# Fitting a minibinder to biotin carboxyl carrier protein

A tryptophan sits in a loop of bacterial biotin carboxyl carrier protein, the target here, and a 91-residue minibinder gathers side chains around its broad ring. From there the interface extends across a strand bearing a phenylalanine to several lysine-bearing helices.

Target sequence: MSDEIDFDEILGKYHSDPYEYVDIFASHTGKVRFLVEEGSSIEAVSGEWKHIPGTALFEITRERNPKKVTALTNGVVSSLCSEHEGCFVEAGEKLMTIRHPLKKKEIIESILKEVLFIFHAPERAKYFFSLDVQSRIEKKSAREVSIKPGDEIIIMSLMKRDTPVYYSGEKGVIHSVYFTPGVSVDQGAPLIGVCPADKLPLIKKIITRVKADWDKKE

Starting binder: DEEEYEITVDPERDEDGDQLLVITVEDDEFRMSIAFSEGDSPRERAYIYTLLRAMMRGRGLRRRIRRLLRRIARRYPRFRRAIRRARRRLR

This is the structural model for those sequences.
């Protein structure tokens, strides 16, 4: 009878642990020098133009060329891989974890990704809406644009070649857009979140619940 | 009604190292982003203008976005030509 998602269970998780744990990795091989310690308060990049750099986290040096890595999120350093201090690390090595307190909108976004149909990027590429979908977005909002299986919804731009991408999910409206046209995304990254039209009231209900619950805690 | 929309500009670089400026408009329920690039093709520009118009529809953001574009042109001279084109599309 009911295929309802248990919103009380989902919301309970965010009430009990209102944090996101963000791992920070080495972007390339190099010798690491930490600039923070466990328990350090971390401030994200800020300013109207994102021009005030965040807290300096570590320096990684390759071939006498030091690179200072600064925070993109705010929170507290919850763990630090201190064994890497003064050591060479490979690209992709985990260096620390930042515990980030979630804001209301981040909770909403996280829940929506659990309940919407997420259409993922098939390749690392740049993505654009198809001309038809783009035109309909211009005349309406994305949430008024209905799509169905087989529709050409997106153009994948890879190595200067454009390839159509056909929608494979259930019929619905484009509720959320996760990509920025012209910005490369990784393979498997979310592109859009789709909601069947008859479930839009349910989505609005959960957003309202989160807003009500989270506003009281401020 | 425009009171709760937050508008941000994020400078980024693409995989080729070219400068990008990502403009995001958002509130609790809405988020839309566009990217200006130094080397946007005519096709890419057409998509950006369509999204820019969609971003503003029903949100009263026309003047805020036009002002922001002017300020971007001052801060990032490399984008001045692209910004002038975008501003003409918003008249």
């Amino acid at each position: 009878m009911s295929d309802e998602i248990d919103f009380d269970e989902i919301l309970g998780k965010y009430h009990s642990d209102p944090y996101e744990y963000v791992d920070i990795f080495a972007s390339h091989t190099g010798k690491v020098r930490f600039l923070v310690e466990e328990g350090s308060s971390i401030e994200a990049v800020s300013g109207e133009w994102k021009h005030i750099p965040g807290t300096a986290l570590f320096e990684i040096t390759r071939e006498r060329n030091p690179k200072k890595v600064t925070a993109l999120t705010n929170g507290v350093v919850s763990s630090l891989c201190s064994e890497h201090e003064g050591c060479f690390v490979e690209a992709g090595e985990k260096l620390m974890t930042i515990r980030h307190p979630l804001k209301k909108k981040e909770i909403i976004e996280s829940i929506l990704k659990e309940v919407l149909f997420i259409f993922h990027a098939p390749e690392r590429a740049k993505y654009f809406f198809s001309l038809d979908v783009q035109s309909r977005i211009e005349k309406k909002s994305a949430r008024e644009v209905s799509i169905k299986p087989g529709d050409e919804i997106i153009i994948m731009s890879l190595m200067k070649r454009d390839t159509p991408v056909y929608y494979s999910g259930e019929k619905g409206v484009i509720h959320s857009v996760y990509f920025t046209p012209g910005v490369s995304v990784d393979q498997g990254a979310p592109l859009i979140g789709v909601c069947p039209a008859d479930k839009l009231p349910l989505i609005k209900k959960i957003i309202t619940r989160v807003k009500a619950d989270w506003d009281k805690k401020e | 009604d425009e009171e709760e929309y937050e508008i941000t500009v994020d400078p980024e670089r693409d995989e080729d190292g070219d400068q990008l400026l990502v403009i995001t408009v958002e509130d609790d329920e809405f988020r839309m982003s566009i990217a200006f690039s130094e080397g946007d093709s005519p096709r890419e520009r057409a998509y950006i203008y369509t999204l820019l118009r969609a971003m503003m529809r029903g949100r009263g953001l026309r003047r805020r976005i036009r002002r922001l574009l002017r300020r971007i042109a001052r801060r990032y001279p490399r984008f001045r030509r692209a910004i002038r084109r975008a501003r003409r599309r918003l008249r």

Every structure and binding effect described here is computed, not measured. Each variant makes one replacement in the running best and is compared with it, and a replacement carries forward only where noted.

## The binder's first helix and first strand

The first variant changes alanine 46 to glutamate, at a position in the binder's first helix with no lasting target contact. With this replacement, the binder is predicted to hold the target about as firmly. Glu46 finds no partner either, which probably explains why the added charge matters little.

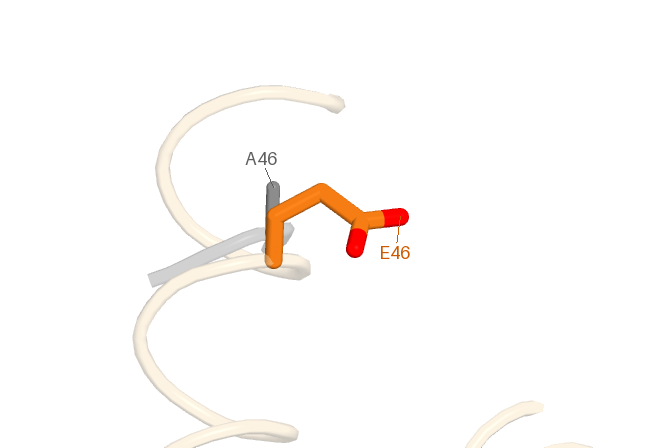
Alanine 46 to glutamate, with the old side chain gray and the new one orange; target residues, blue in close-ups, are too distant to appear here. These views use one predicted model apiece and draw its polar contacts as dashes; the description keeps to bonds found in a majority of the models.

In the binder's first strand, aspartate 10 to arginine reverses a charge that only grazes the target's Lys50. Given this replacement, the binder is expected to bind much as before. Arg10 makes no steady contact, suggesting there is little here to lose.

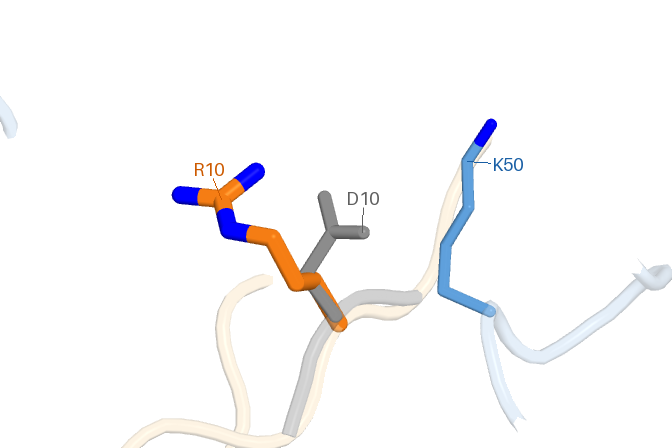
Aspartate 10 to arginine, beside the target's Lys50.

Further along that strand, glutamate 12 to tyrosine replaces a residue with no settled partner. The replacement renders the binder more potent in predicted binding, and this variant becomes the running best. Tyr12 rests against the target's Val183, plausibly burying nonpolar surface with its ring. Binder Asp28 also meets target Lys104, and binder Glu6 pairs with target Lys105, though that salt bridge appears in both neutral variants too.

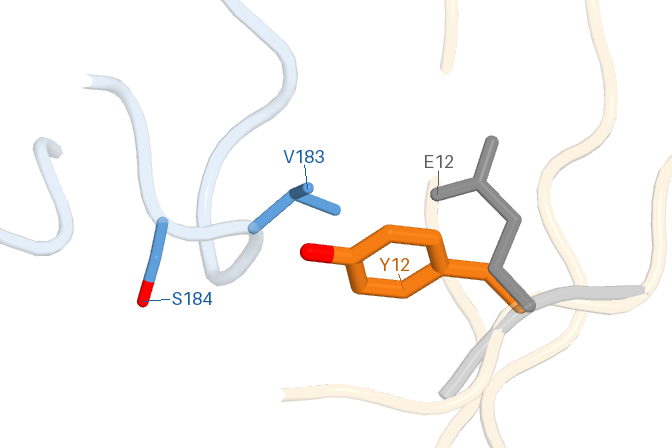
Glutamate 12 to tyrosine, with the target's Val183 and Ser184.

## Around the target's Trp49 and Phe128

In the binder's second helix, arginine 71 to proline replaces a side chain that lies against the target's Trp49 and forms a salt bridge with its Glu48. With proline, the modelled binder holds the target far less firmly. No reliable bound arrangement emerges. Proline cannot supply the salt bridge and, lacking a backbone amide hydrogen, may also distort the helix.

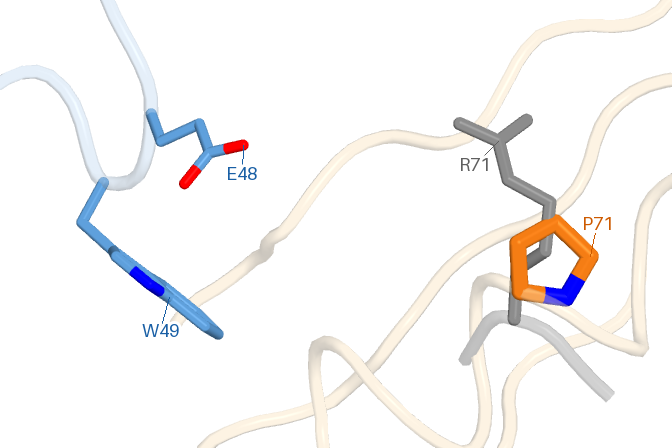
Arginine 71 to proline, with the target's Glu48 and Trp49.

Glutamate 44 to glutamine removes a charge from the binder's first helix, where it touches the target's Phe128. If the binder is given this replacement, it is predicted to bind the target worse. Gln44 still touches Phe128, so the contacts do not explain the loss.

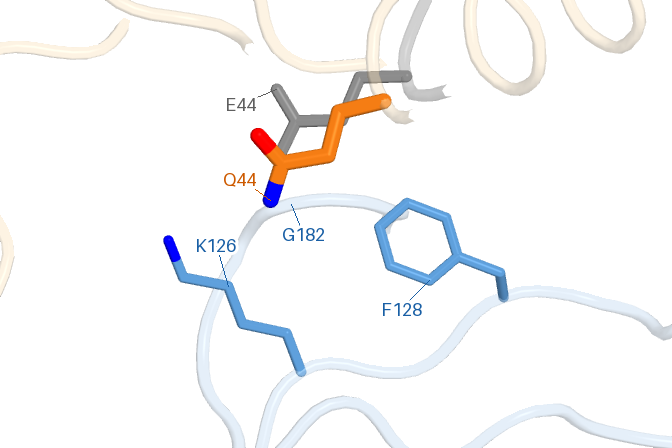
Glutamate 44 to glutamine, near the target's Lys126, Phe128 and Gly182.

Proline 11 to glutamine alters a first-strand residue that leans on the target's Lys50. This is predicted to render the binder far less potent at binding. Gln11 has no stable contact, and binder Tyr12 loses target Val183. Proline's constrained backbone may help position this stretch of the binder.

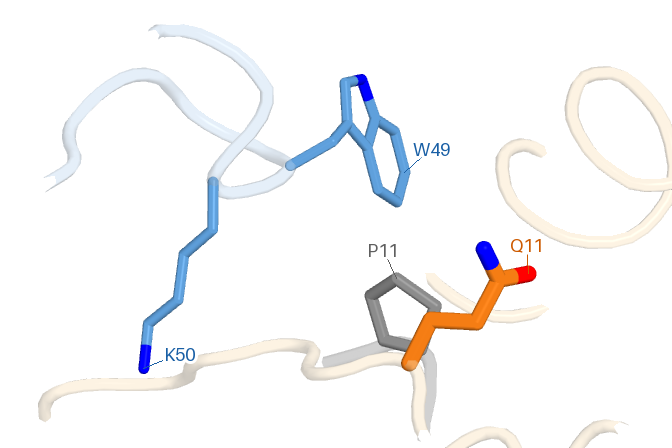
Proline 11 to glutamine, beside the target's Trp49 and Lys50.

In the first helix, tyrosine 47 to lysine replaces a residue that sits against the target's Phe128 and Gln134 and hydrogen-bonds to the backbone of its Phe129. With lysine, the binder is expected to hold the target less firmly. Lys47 keeps none of these contacts, and the interface shifts: binder Pro11, Glu44 and Thr50 lose contacts while Ser33 and Tyr49 gain some. A flexible, charged chain seems a poor substitute for a flat ring tipped with a hydroxyl.

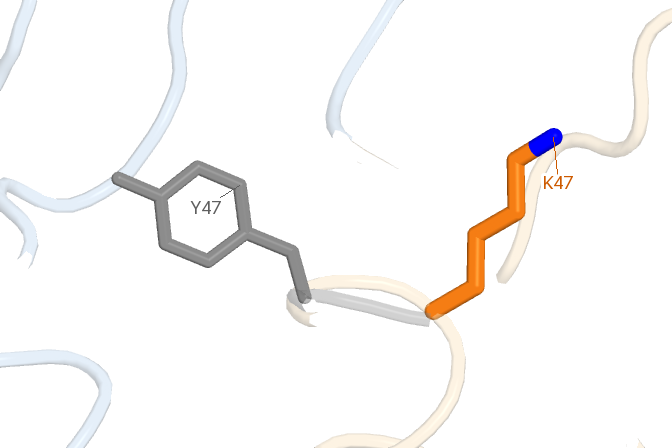
Tyrosine 47 to lysine, with the old binder overlaid on the new pose and no target residue near enough to draw.

Arginine 71 to glutamine returns to the binder residue that engages the target's Glu48 and Trp49. Given glutamine here, the binder is predicted to bind worse. Gln71 still touches Trp49, but the salt bridge is gone, and binder Pro11 leaves target Lys50. Both replacements at 71 point to a role for the positive charge, with glutamine perhaps costing less because it suits a helix.

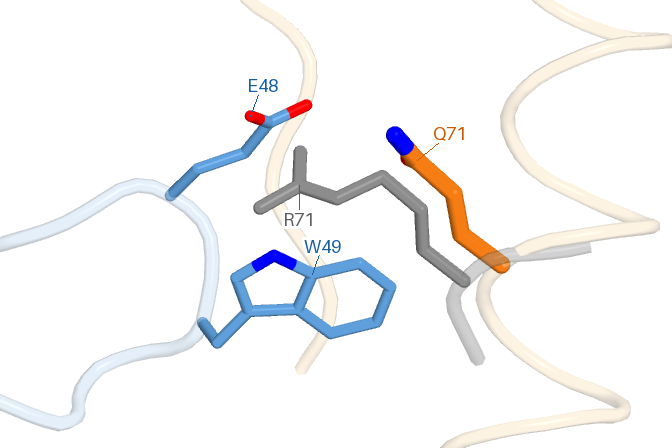
Arginine 71 to glutamine, with the target's Glu48 and Trp49.

Proline 11 to leucine puts a larger nonpolar side chain where the binder meets the target's Lys50. This renders the binder far less potent in computed binding. The complex cannot be placed with confidence. Since polar and nonpolar replacements both fare badly, proline's shape or rigidity is probably what counts.

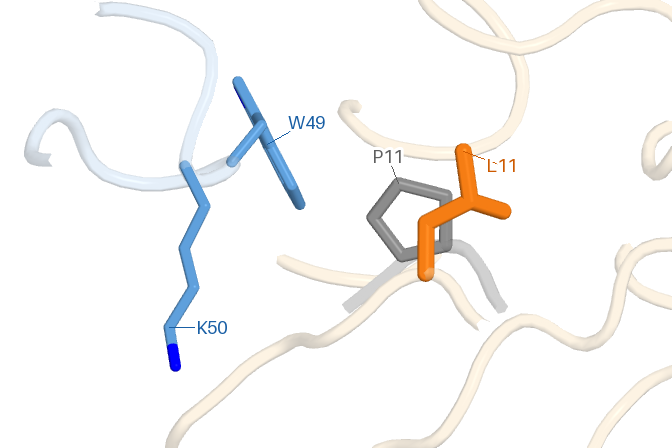
Proline 11 to leucine, beside the target's Trp49 and Lys50.

## Along the binder's helices

Arginine 57 to phenylalanine changes a first-helix residue that only brushes the target's Lys139, Lys140 and Ser141. With phenylalanine, the binder is predicted to hold the target far less firmly. There is no trustworthy pose to inspect, and such light contacts hardly explain the drop. In the starting design, Arg57 hydrogen-bonds to the backbone of target Glu138, hinting at a polar role that phenylalanine cannot fill.

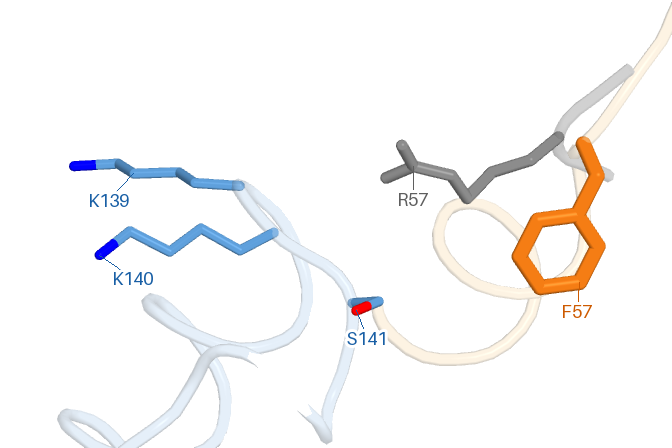
Arginine 57 to phenylalanine, near the target's Lys139, Lys140 and Ser141.

In the loop after the binder's second helix, tyrosine 76 to lysine replaces a ring resting on the target's Trp49. If the binder carries this replacement, it is expected to bind worse. Lys76 still reaches Trp49, while binder Asp28 loses its packing against target Lys104. An aromatic ring probably complements the tryptophan better than a narrow chain does.

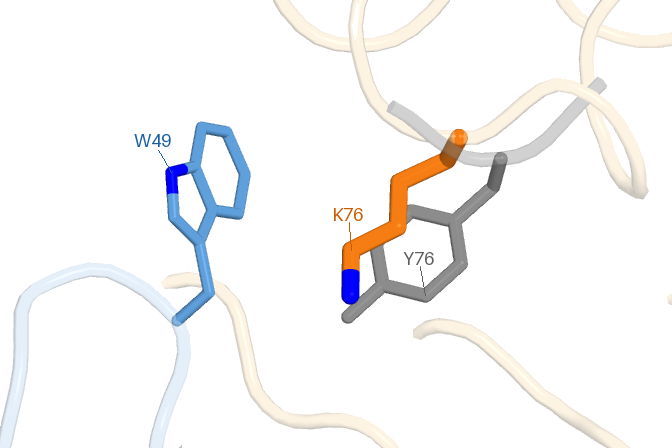
Tyrosine 76 to lysine, beside the target's Trp49.

Arginine 43 to leucine replaces the first helix's salt-bridge partner for the target's Asp162. The replacement is expected to render the binder less potent at binding. Leu43 settles against target Phe128, but that nonpolar contact apparently does not repay the lost charge pair.

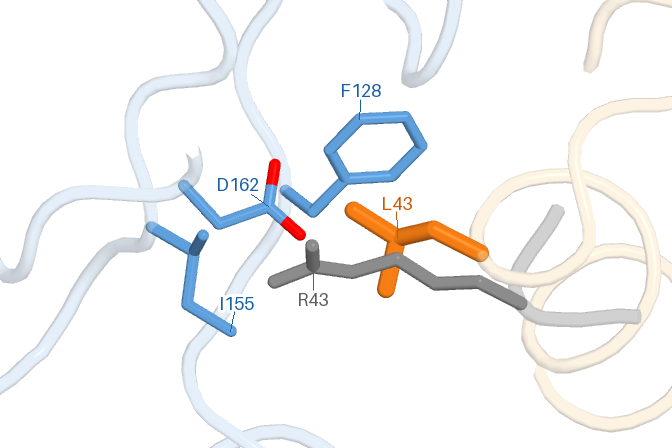
Arginine 43 to leucine, with the target's Phe128, Ile155 and Asp162.

In the second helix, isoleucine 72 to asparagine swaps a nonpolar neighbor of the target's Trp49 for a polar one. With asparagine, the modelled binder holds the target far less firmly. Asn72 makes no lasting contact, and binder Val9 also loses Trp49 as binder Pro11 and Gln19 come against it. The rearrangement suggests that isoleucine helps form a hydrophobic seat for the ring.

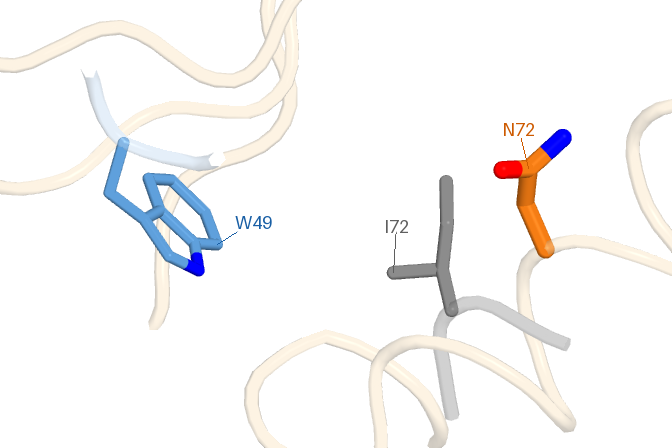
Isoleucine 72 to asparagine, beside the target's Trp49.

## Polar side chains on the target's helices

Glutamate 29 to tyrosine changes a binder loop residue that pairs with the target's Lys211, touches its Ile207 and makes a backbone hydrogen bond to its Arg143. Given tyrosine, the binder is predicted to bind worse. Tyr29 keeps the hydrogen bond and lies against Arg143 and Ile207, while binder Asp28 switches its salt bridge from target Lys104 to Lys211. This basic patch seems better served by two acidic residues than by one.

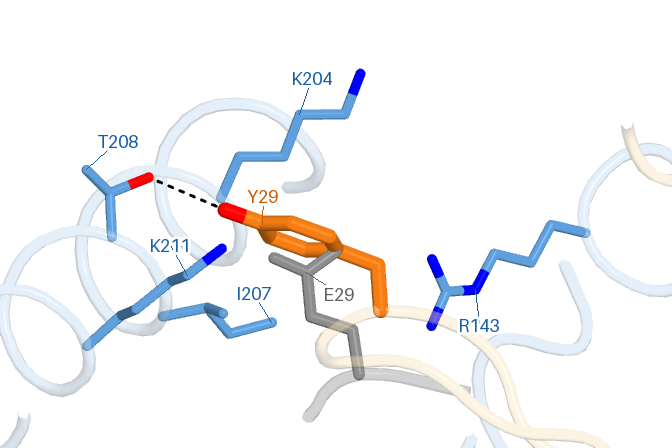
Glutamate 29 to tyrosine, with target residues including Arg143, Ile207 and Lys211.

In the binder's first helix, threonine 50 to serine trims a methyl group from a residue that hydrogen-bonds to the target's Gln134 and touches both it and Glu138. This renders the binder more potent in predicted binding, and the variant becomes the running best. Ser50 hydrogen-bonds to both target residues, perhaps because its hydroxyl can turn more freely. Binder Ser33 also gains a hydrogen bond to target Thr180.

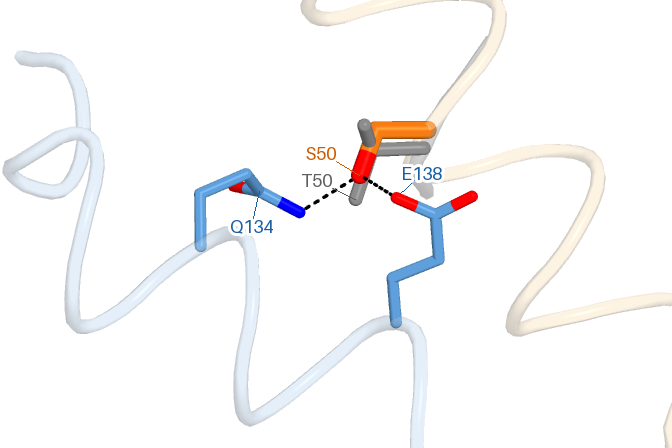
Threonine 50 to serine, with the target's Gln134 and Glu138.

## The whole interface

The best design overall combines glutamate 12 to tyrosine with threonine 50 to serine. It is predicted to bind far better than the starting binder, with moderate confidence in the modelled interface.

Final binder: DEEEYEITVDPYRDEDGDQLLVITVEDDEFRMSIAFSEGDSPRERAYIYSLLRAMMRGRGLRRRIRRLLRRIARRYPRFRRAIRRARRRLR

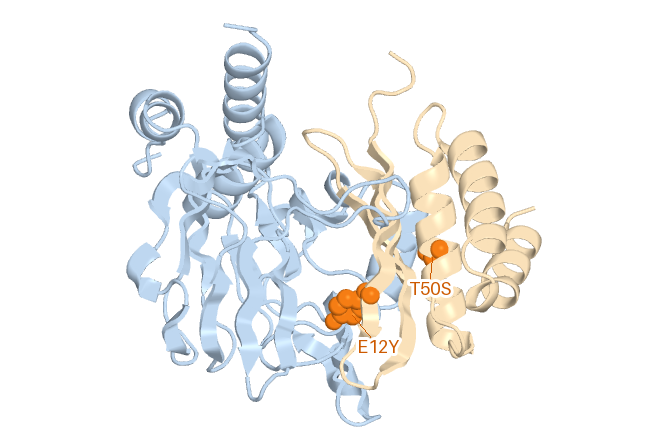
The final complex, with the target pale blue, the binder pale orange and the changed side chains, Tyr12 and Ser50, as orange spheres.

The predictions favor a binder that surrounds the target's Trp49 with nonpolar Ile72, aromatic Tyr76 and the long side chain of Arg71, which also pairs with target Glu48. On the binder's first strand, they favor proline at 11 and a tyrosine at 12 to cover target Val183. Along the first helix, they favor the ring of Tyr47 against target Phe128, glutamate at 44, a small hydroxyl side chain at 50 and arginine at 57. Complementary charges complete the picture, with binder Arg43 facing target Asp162 and binder Glu29 facing target Lys211.

The replacements to avoid are those that trade these salt bridges for packing, swap interface tyrosines for lysine, make position 72 polar or put proline into the second helix at 71. Sparse contacts are no guarantee that a position is free: binder positions 10 and 46 tolerate the new charges tried, but replacing Pro11 or Arg57 brings large predicted losses in binding.